# Editing a nanobody against a Haloferax pterin cluster protein

This site on a pterin cluster protein from an unclassified Haloferax poses a mixed chemical problem. Hydrophobic side chains lie beside acidic and basic ones and glycine-containing loops, so a binder must cover greasy surface while satisfying the polar groups it takes out of water.

Target sequence, possibly one domain of the protein: MTTTVEVNLTGHVRSAAGTHQVEFTFAGETLRAFLDAFFEAYDVRDLVIAEREADATTRGWARVEQPPGTWRKNPEGEQTRPYARVLVNGVFNENLDGFDTLLEDGDRVALMKPFLYCV

Starting nanobody: QVQLVESGGGLVQAGGSLRLSCAASGFTFPILNMAWYRQAPGKEREWVAAIDLGNGRIKYADSVKGRFTISRDNAKNTVYLQMNSLKPEDTAVYYCYVFDDDEYWGQGTQVTVSA

The predicted pose of the binder on its target:
Amino acid sequence: MTTTVEVNLTGHVRSAAGTHQVEFTFAGETLRAFLDAFFEAYDVRDLVIAEREADATTRGWARVEQPPGTWRKNPEGEQTRPYARVLVNGVFNENLDGFDTLLEDGDRVALMKPFLYCV
Amino acid sequence: QVQLVESGGGLVQAGGSLRLSCAASGFTFPILNMAWYRQAPGKEREWVAAIDLGNGRIKYADSVKGRFTISRDNAKNTVYLQMNSLKPEDTAVYYCYVFDDDEYWGQGTQVTVSA
């Protein structure tokens, strides 16, 4: 089966991919399947996927019970995380099922830059 | 300057209702989505509700589903959160969130629900 989503990219991810918006079709139905396919087409994996679980911004990325190193969830209004955030229809994936989040045709997946703007 | 202004918070008795507003201004591009988050004292910020402004899809956190309703006024770049059947555990600062080329958070509005 295939799924078609609208992909939005911001900041450093947008610059690296060369586009801010693209309709993308992939085999499968999970955020994980989307990302695997998307990274074959666009060279942005290193901006989205942390090398260590401790730095990850996506729930279910790794299976370690405690994060190694000094990674901390950024407080609101503080320093940005080193990796892009992934949102589905405006919801951070960690509030959903992380990489196991199911996607449907017409969903919006945003690969948001790691920097926080204050208003 | 990009600005998010929340309003509508206050003190209300359990079982009551409040309507929050989040008005966005200063954006030079179509806003893709708007969301509500909340943070109670001593707790992590948690997601409450979101609406995608492009496809119209709405999602709610399980803790508020059936009681809260998110809606929009396209003409005013404003999103509302209608909060019904309020409970003391809904007490929190409620934040508006907008994603575009970057992320933006409002300053928050206090909601206090007394027993």

All structures and changes in binding here are computed predictions, not measurements. Numbering runs sequentially along each chain, without an antibody scheme. Each step edits the template, the best nanobody so far.

## Aspartate in place of Asn33

Asn33 in CDR1 rests against target Gly90. In a word, the prediction for aspartate is worse, and by a wide margin. No reliable binding arrangement emerges, perhaps because a charge is buried against the target loop without a partner.

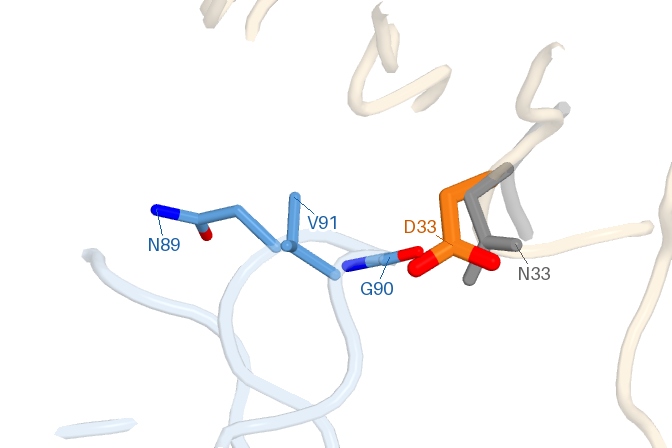
Aspartate in place of Asn33, overlaid on the earlier pose near target Gly90, with the old side chain gray, the new one orange and target residues blue. These views use one predicted model apiece and draw its polar contacts as dashes; the text counts only contacts that most of the models share.

## Leucine in place of Asp52, asparagine in place of Arg57

In CDR2, Asp52 touches target Asn89 and forms a salt bridge with target Arg108. Arg57 pairs with target Asp107 and hydrogen-bonds to the backbone of target Asp105. Together, the edits sharply weaken predicted affinity. The variant has no dependable pose, plausibly because both charge pairs are removed.

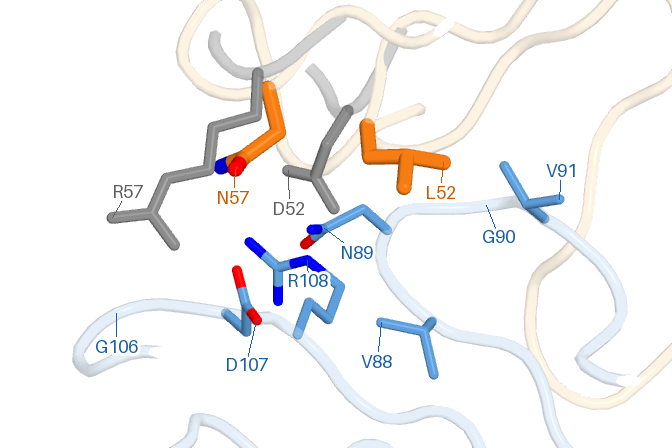
Leucine in place of Asp52 and asparagine in place of Arg57, overlaid on the earlier pose near target Asn89, Asp107 and Arg108.

## Aspartate in place of Asn55

Asn55 in CDR2 hydrogen-bonds to the target's Asn89 and Gly106 backbone. With aspartate here, the nanobody is predicted to bind far more loosely. Its placement becomes uncertain. Aspartate's side chain cannot donate a hydrogen bond and may be repelled by target Asp107.

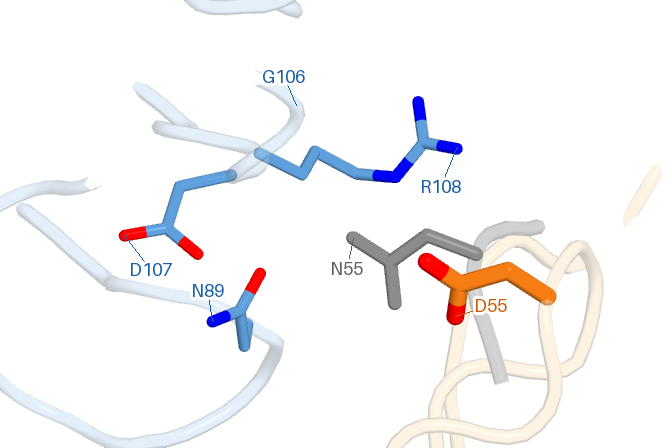
Aspartate in place of Asn55, overlaid on the earlier pose near target Asn89, Gly106 and Asp107.

## Aspartate in place of Ala50

Ala50 in CDR2 grazes target Asn89, Gly90 and Val91. The variant is expected to bind much less avidly than the template. No convincing complex results, probably because this spot offers little room or water for a carboxylate.

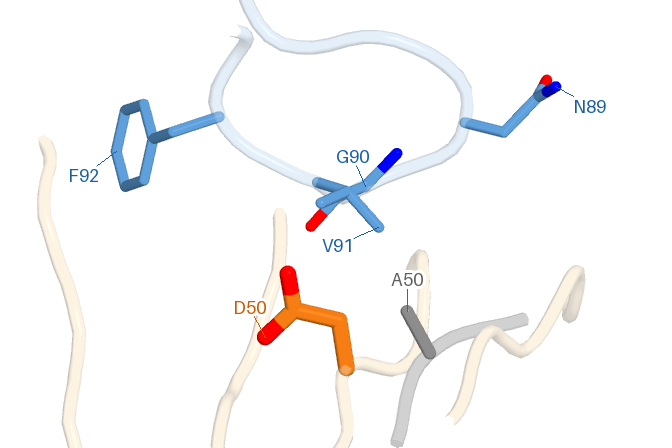
Aspartate in place of Ala50, beside target Asn89, Gly90 and Val91.

## Proline in place of Tyr97, serine in place of Asp102

In CDR3, Tyr97 lies against target Leu87 and Phe92, and Asp102 forms a salt bridge with target Lys113. The computed verdict is better, and this variant becomes the template.

Pro97 makes no lasting contact, while Ser102 skims target Met112, Lys113 and Phe115. The nanobody shifts: its Phe99 gains target Phe92 and loses target Ala110, and its Asp101 loses a salt bridge to target Arg14. These contacts do not explain the gain, and neither edit can be credited alone.

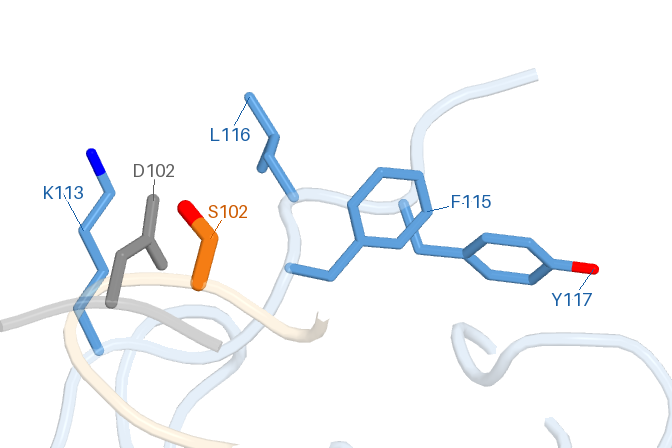
Serine in place of Asp102, near target Lys113 and Phe115.

## Glutamine in place of Arg57

Arg57 lies along the target loop, engaging its Asp105 backbone, Gly106 and Asp107. This edit greatly lowers predicted affinity, leaving no trustworthy pose. Shorter, neutral glutamine cannot form the salt bridge and probably falls short of the backbone too.

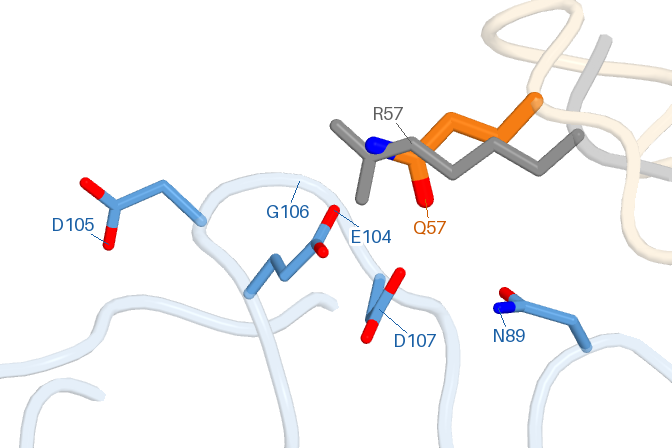
Glutamine in place of Arg57, near target Asp105, Gly106 and Asp107.

## Serine in place of Asn33

Asn33 still sits against target Gly90. Once serine is adopted, the nanobody is predicted to bind much more tightly, and the edit joins the template. The pose adjusts, with Ser33 only brushing target Asn89 and Gly90. A small, neutral side chain may let this loop settle more comfortably than asparagine or aspartate does.

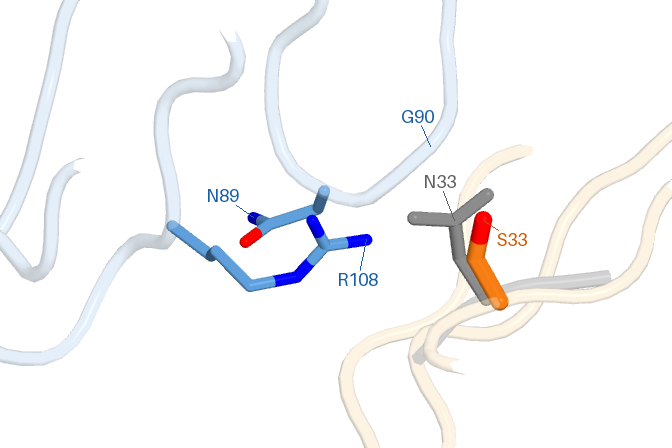
Serine in place of Asn33, near target Asn89, Gly90 and Arg108.

## Valine in place of Ala50

Ala50 remains in light contact with target Asn89, Gly90 and Val91. The valine variant is expected to bind far less avidly than the template, and cannot be placed reliably. Since neutral valine and charged aspartate both fare badly, crowding is the likeliest shared cause.

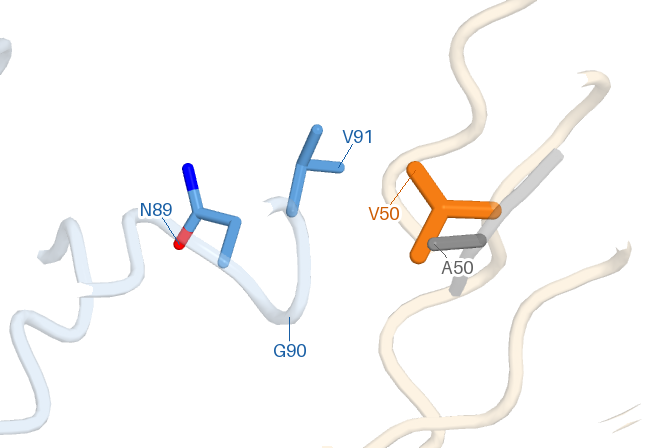
Valine in place of Ala50, beside target Asn89, Gly90 and Val91.

## Serine in place of Asp52, arginine in place of Asn55

Both residues meet target Asn89. Asp52 also pairs with target Arg108, and Asn55 bonds to the backbone of target Gly106. In short, the prediction is much worse. No clear pose is found. Removing an acid while adding a base near target Arg108 may turn attraction into repulsion.

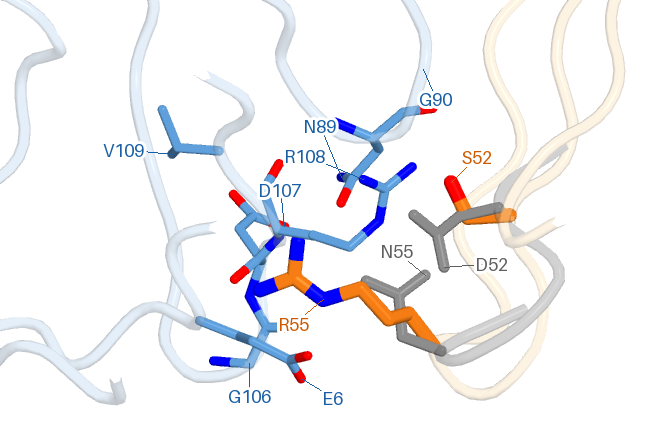
Serine in place of Asp52 and arginine in place of Asn55, overlaid on the earlier pose near target Asn89, Gly106 and Arg108.

## Tyrosine in place of Ile51

Ile51 in CDR2 scarcely reaches target Asn89. The edit severely weakens modelled affinity. Tyr51 finds no stable target partner, and the nanobody moves, bringing its Phe99 onto target Leu87 and its Asp100 backbone into a hydrogen bond with target Thr10. Position 51 usually faces the nanobody core, so a bulky ring may distort CDR2.

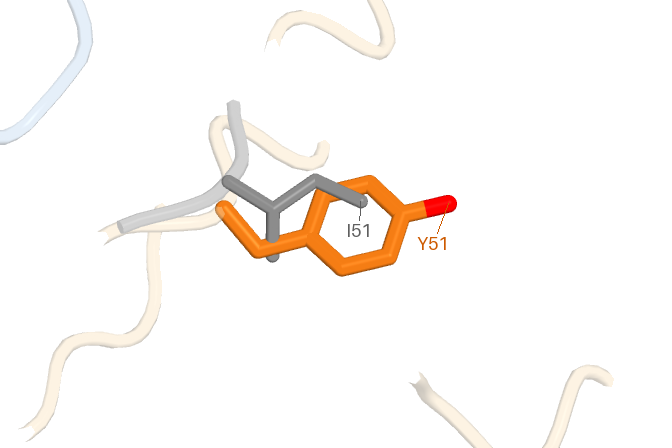
Tyrosine in place of Ile51, with no target residue close enough to draw.

## Asparagine in place of Ser33, valine in place of Leu53

Ser33 brushes target Asn89 and Gly90, while Leu53 in CDR2 has no regular target contact. With both edits, the nanobody is predicted to bind more loosely. The pose shifts, Asn33 again presses on target Gly90, and Val53 stays unengaged. Given serine's earlier advantage, its removal is the likelier cause.

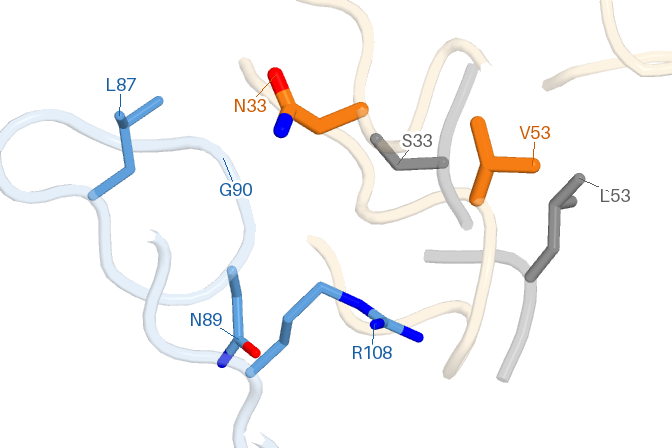
Asparagine in place of Ser33 and valine in place of Leu53, with target Asn89 and Gly90.

## Tyrosine in place of Phe99, glutamate in place of Asp101

In CDR3, Phe99 contacts target Phe92, Met112 and Phe115. Asp101 hydrogen-bonds to the backbone of target Gly11 and, through its own backbone, to target Lys113. The variant is expected to bind much less avidly than the template.

In a shifted pose, Tyr99 meets target Leu87, Phe92 and Met112, while Glu101 trades the hydrogen bonds for a salt bridge to target Arg14. A buried hydroxyl or the longer acid could be responsible.

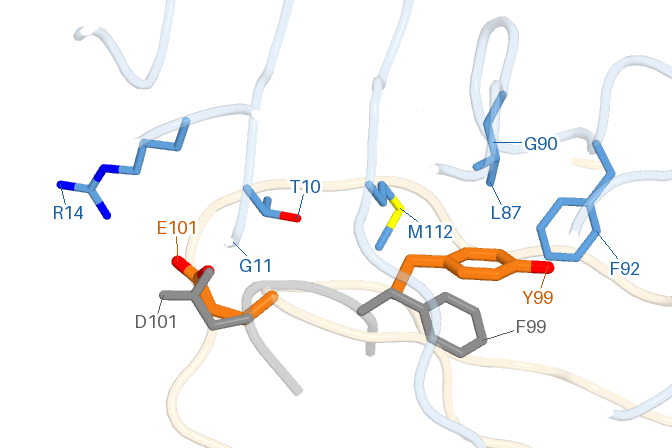
Tyrosine in place of Phe99 and glutamate in place of Asp101, with target Arg14, Leu87, Phe92 and Met112.

## Tryptophan in place of Pro97

Pro97 has no consistent hold on the target. In a word, tryptophan is predicted to be better, and it is carried forward. Trp97 covers target Leu87, Gly90 and Phe92. As the pose shifts, the nanobody's Phe99 leaves target Phe92 for target Thr10, Leu87 and Ala110. The two rings probably bury the hydrophobic patch more fully.

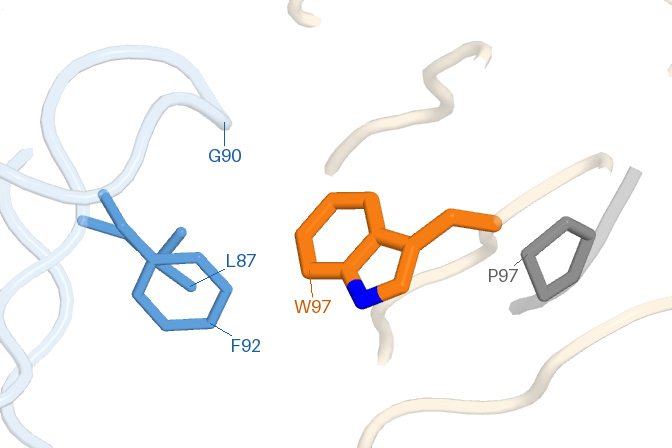
Tryptophan in place of Pro97, with target Leu87, Gly90 and Phe92.

## Threonine in place of Leu53

Leu53 lacks a steady target partner. The edit leaves predicted affinity about as is, and the template stands. Thr53 is equally unengaged, suggesting that this side chain contributes little.

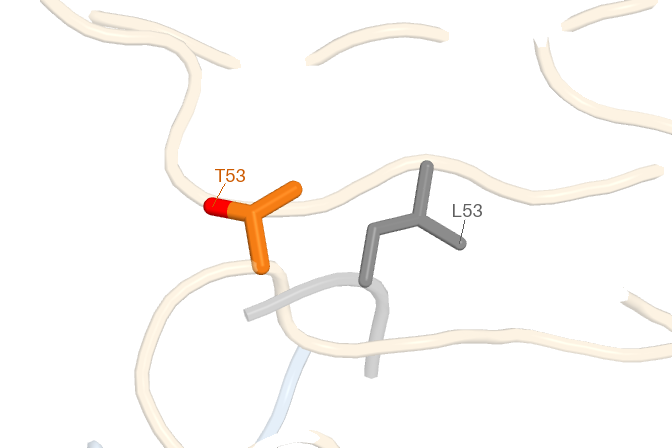
Threonine in place of Leu53, with no target residue close enough to draw.

## Tyrosine in place of Trp97

Trp97 spans target Leu87, Gly90 and Phe92. With tyrosine, the nanobody is predicted to bind about as before, so tryptophan stays. Tyr97 keeps target Phe92, and the nanobody's Asp101 picks up target His20. Either ring appears sufficient.

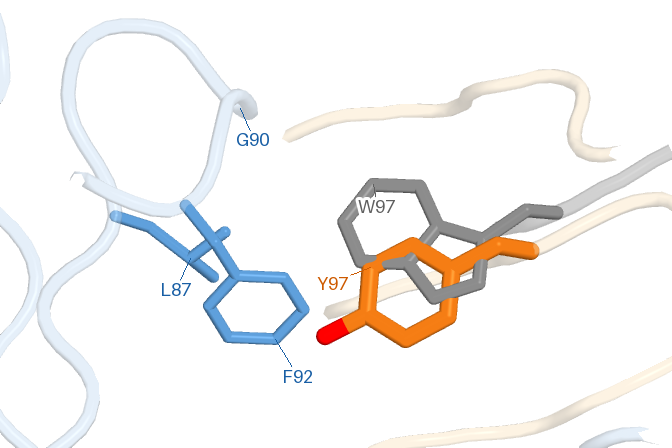
Tyrosine in place of Trp97, with target Leu87, Gly90 and Phe92.

## Glutamine in place of Phe29, aspartate in place of Ser102

Phe29 in CDR1 leans on target Arg14, while Ser102 now has no persistent contact. The variant is expected to bind about as well as the template, which is kept. Neither new residue holds the target steadily. Both positions seem tolerant in this pose, unless their effects cancel.

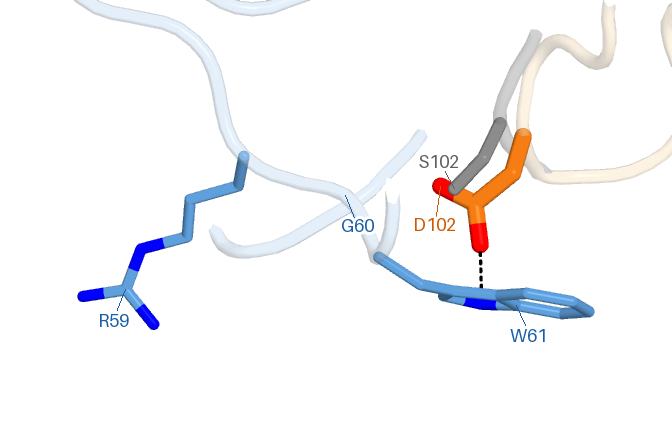
Aspartate in place of Ser102, with target Arg59, Gly60 and Trp61.

## The final design and what the target wants

The best design carries serine in place of Asn33, tryptophan in place of Tyr97 and serine in place of Asp102. It is predicted to bind far better than the start, with a confidently modelled interface.

Final sequence: QVQLVESGGGLVQAGGSLRLSCAASGFTFPILSMAWYRQAPGKEREWVAAIDLGNGRIKYADSVKGRFTISRDNAKNTVYLQMNSLKPEDTAVYYCWVFDDSEYWGQGTQVTVSA

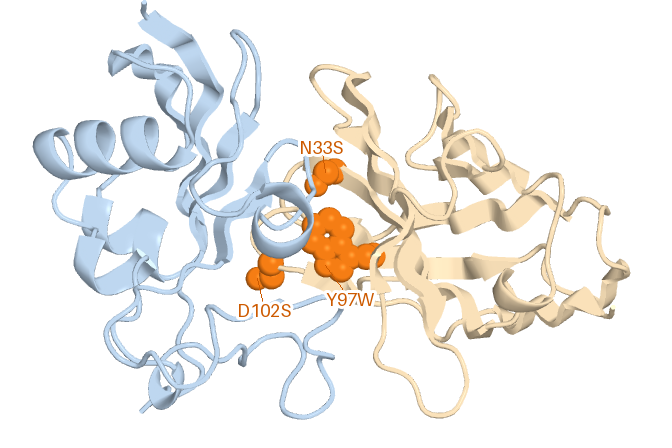
The final complex, with the target pale blue, the nanobody pale orange and side chains that differ from the start as orange spheres.

The predictions favor a polar CDR2 grip: acidic Asp52 for target Arg108, the Asn55 amide for target Asn89 and Gly106, and long, basic Arg57 for target Asp107 and the backbone of target Asp105. They also favor tryptophan or tyrosine at nanobody position 97, alongside its Phe99, over the target's Leu87, Phe92 and Met112 patch. The nanobody's Asp101 engages target Gly11 and Arg14, and its unedited Trp47 covers target Val91 and Asn95.

Facing target Asn89 and Gly90, small neutral residues fare best in the models: serine at nanobody position 33 and alanine at 50. The predictions argue against added bulk or negative charge there, a large ring at 51, and disruption of the CDR2 salt bridges and hydrogen bonds.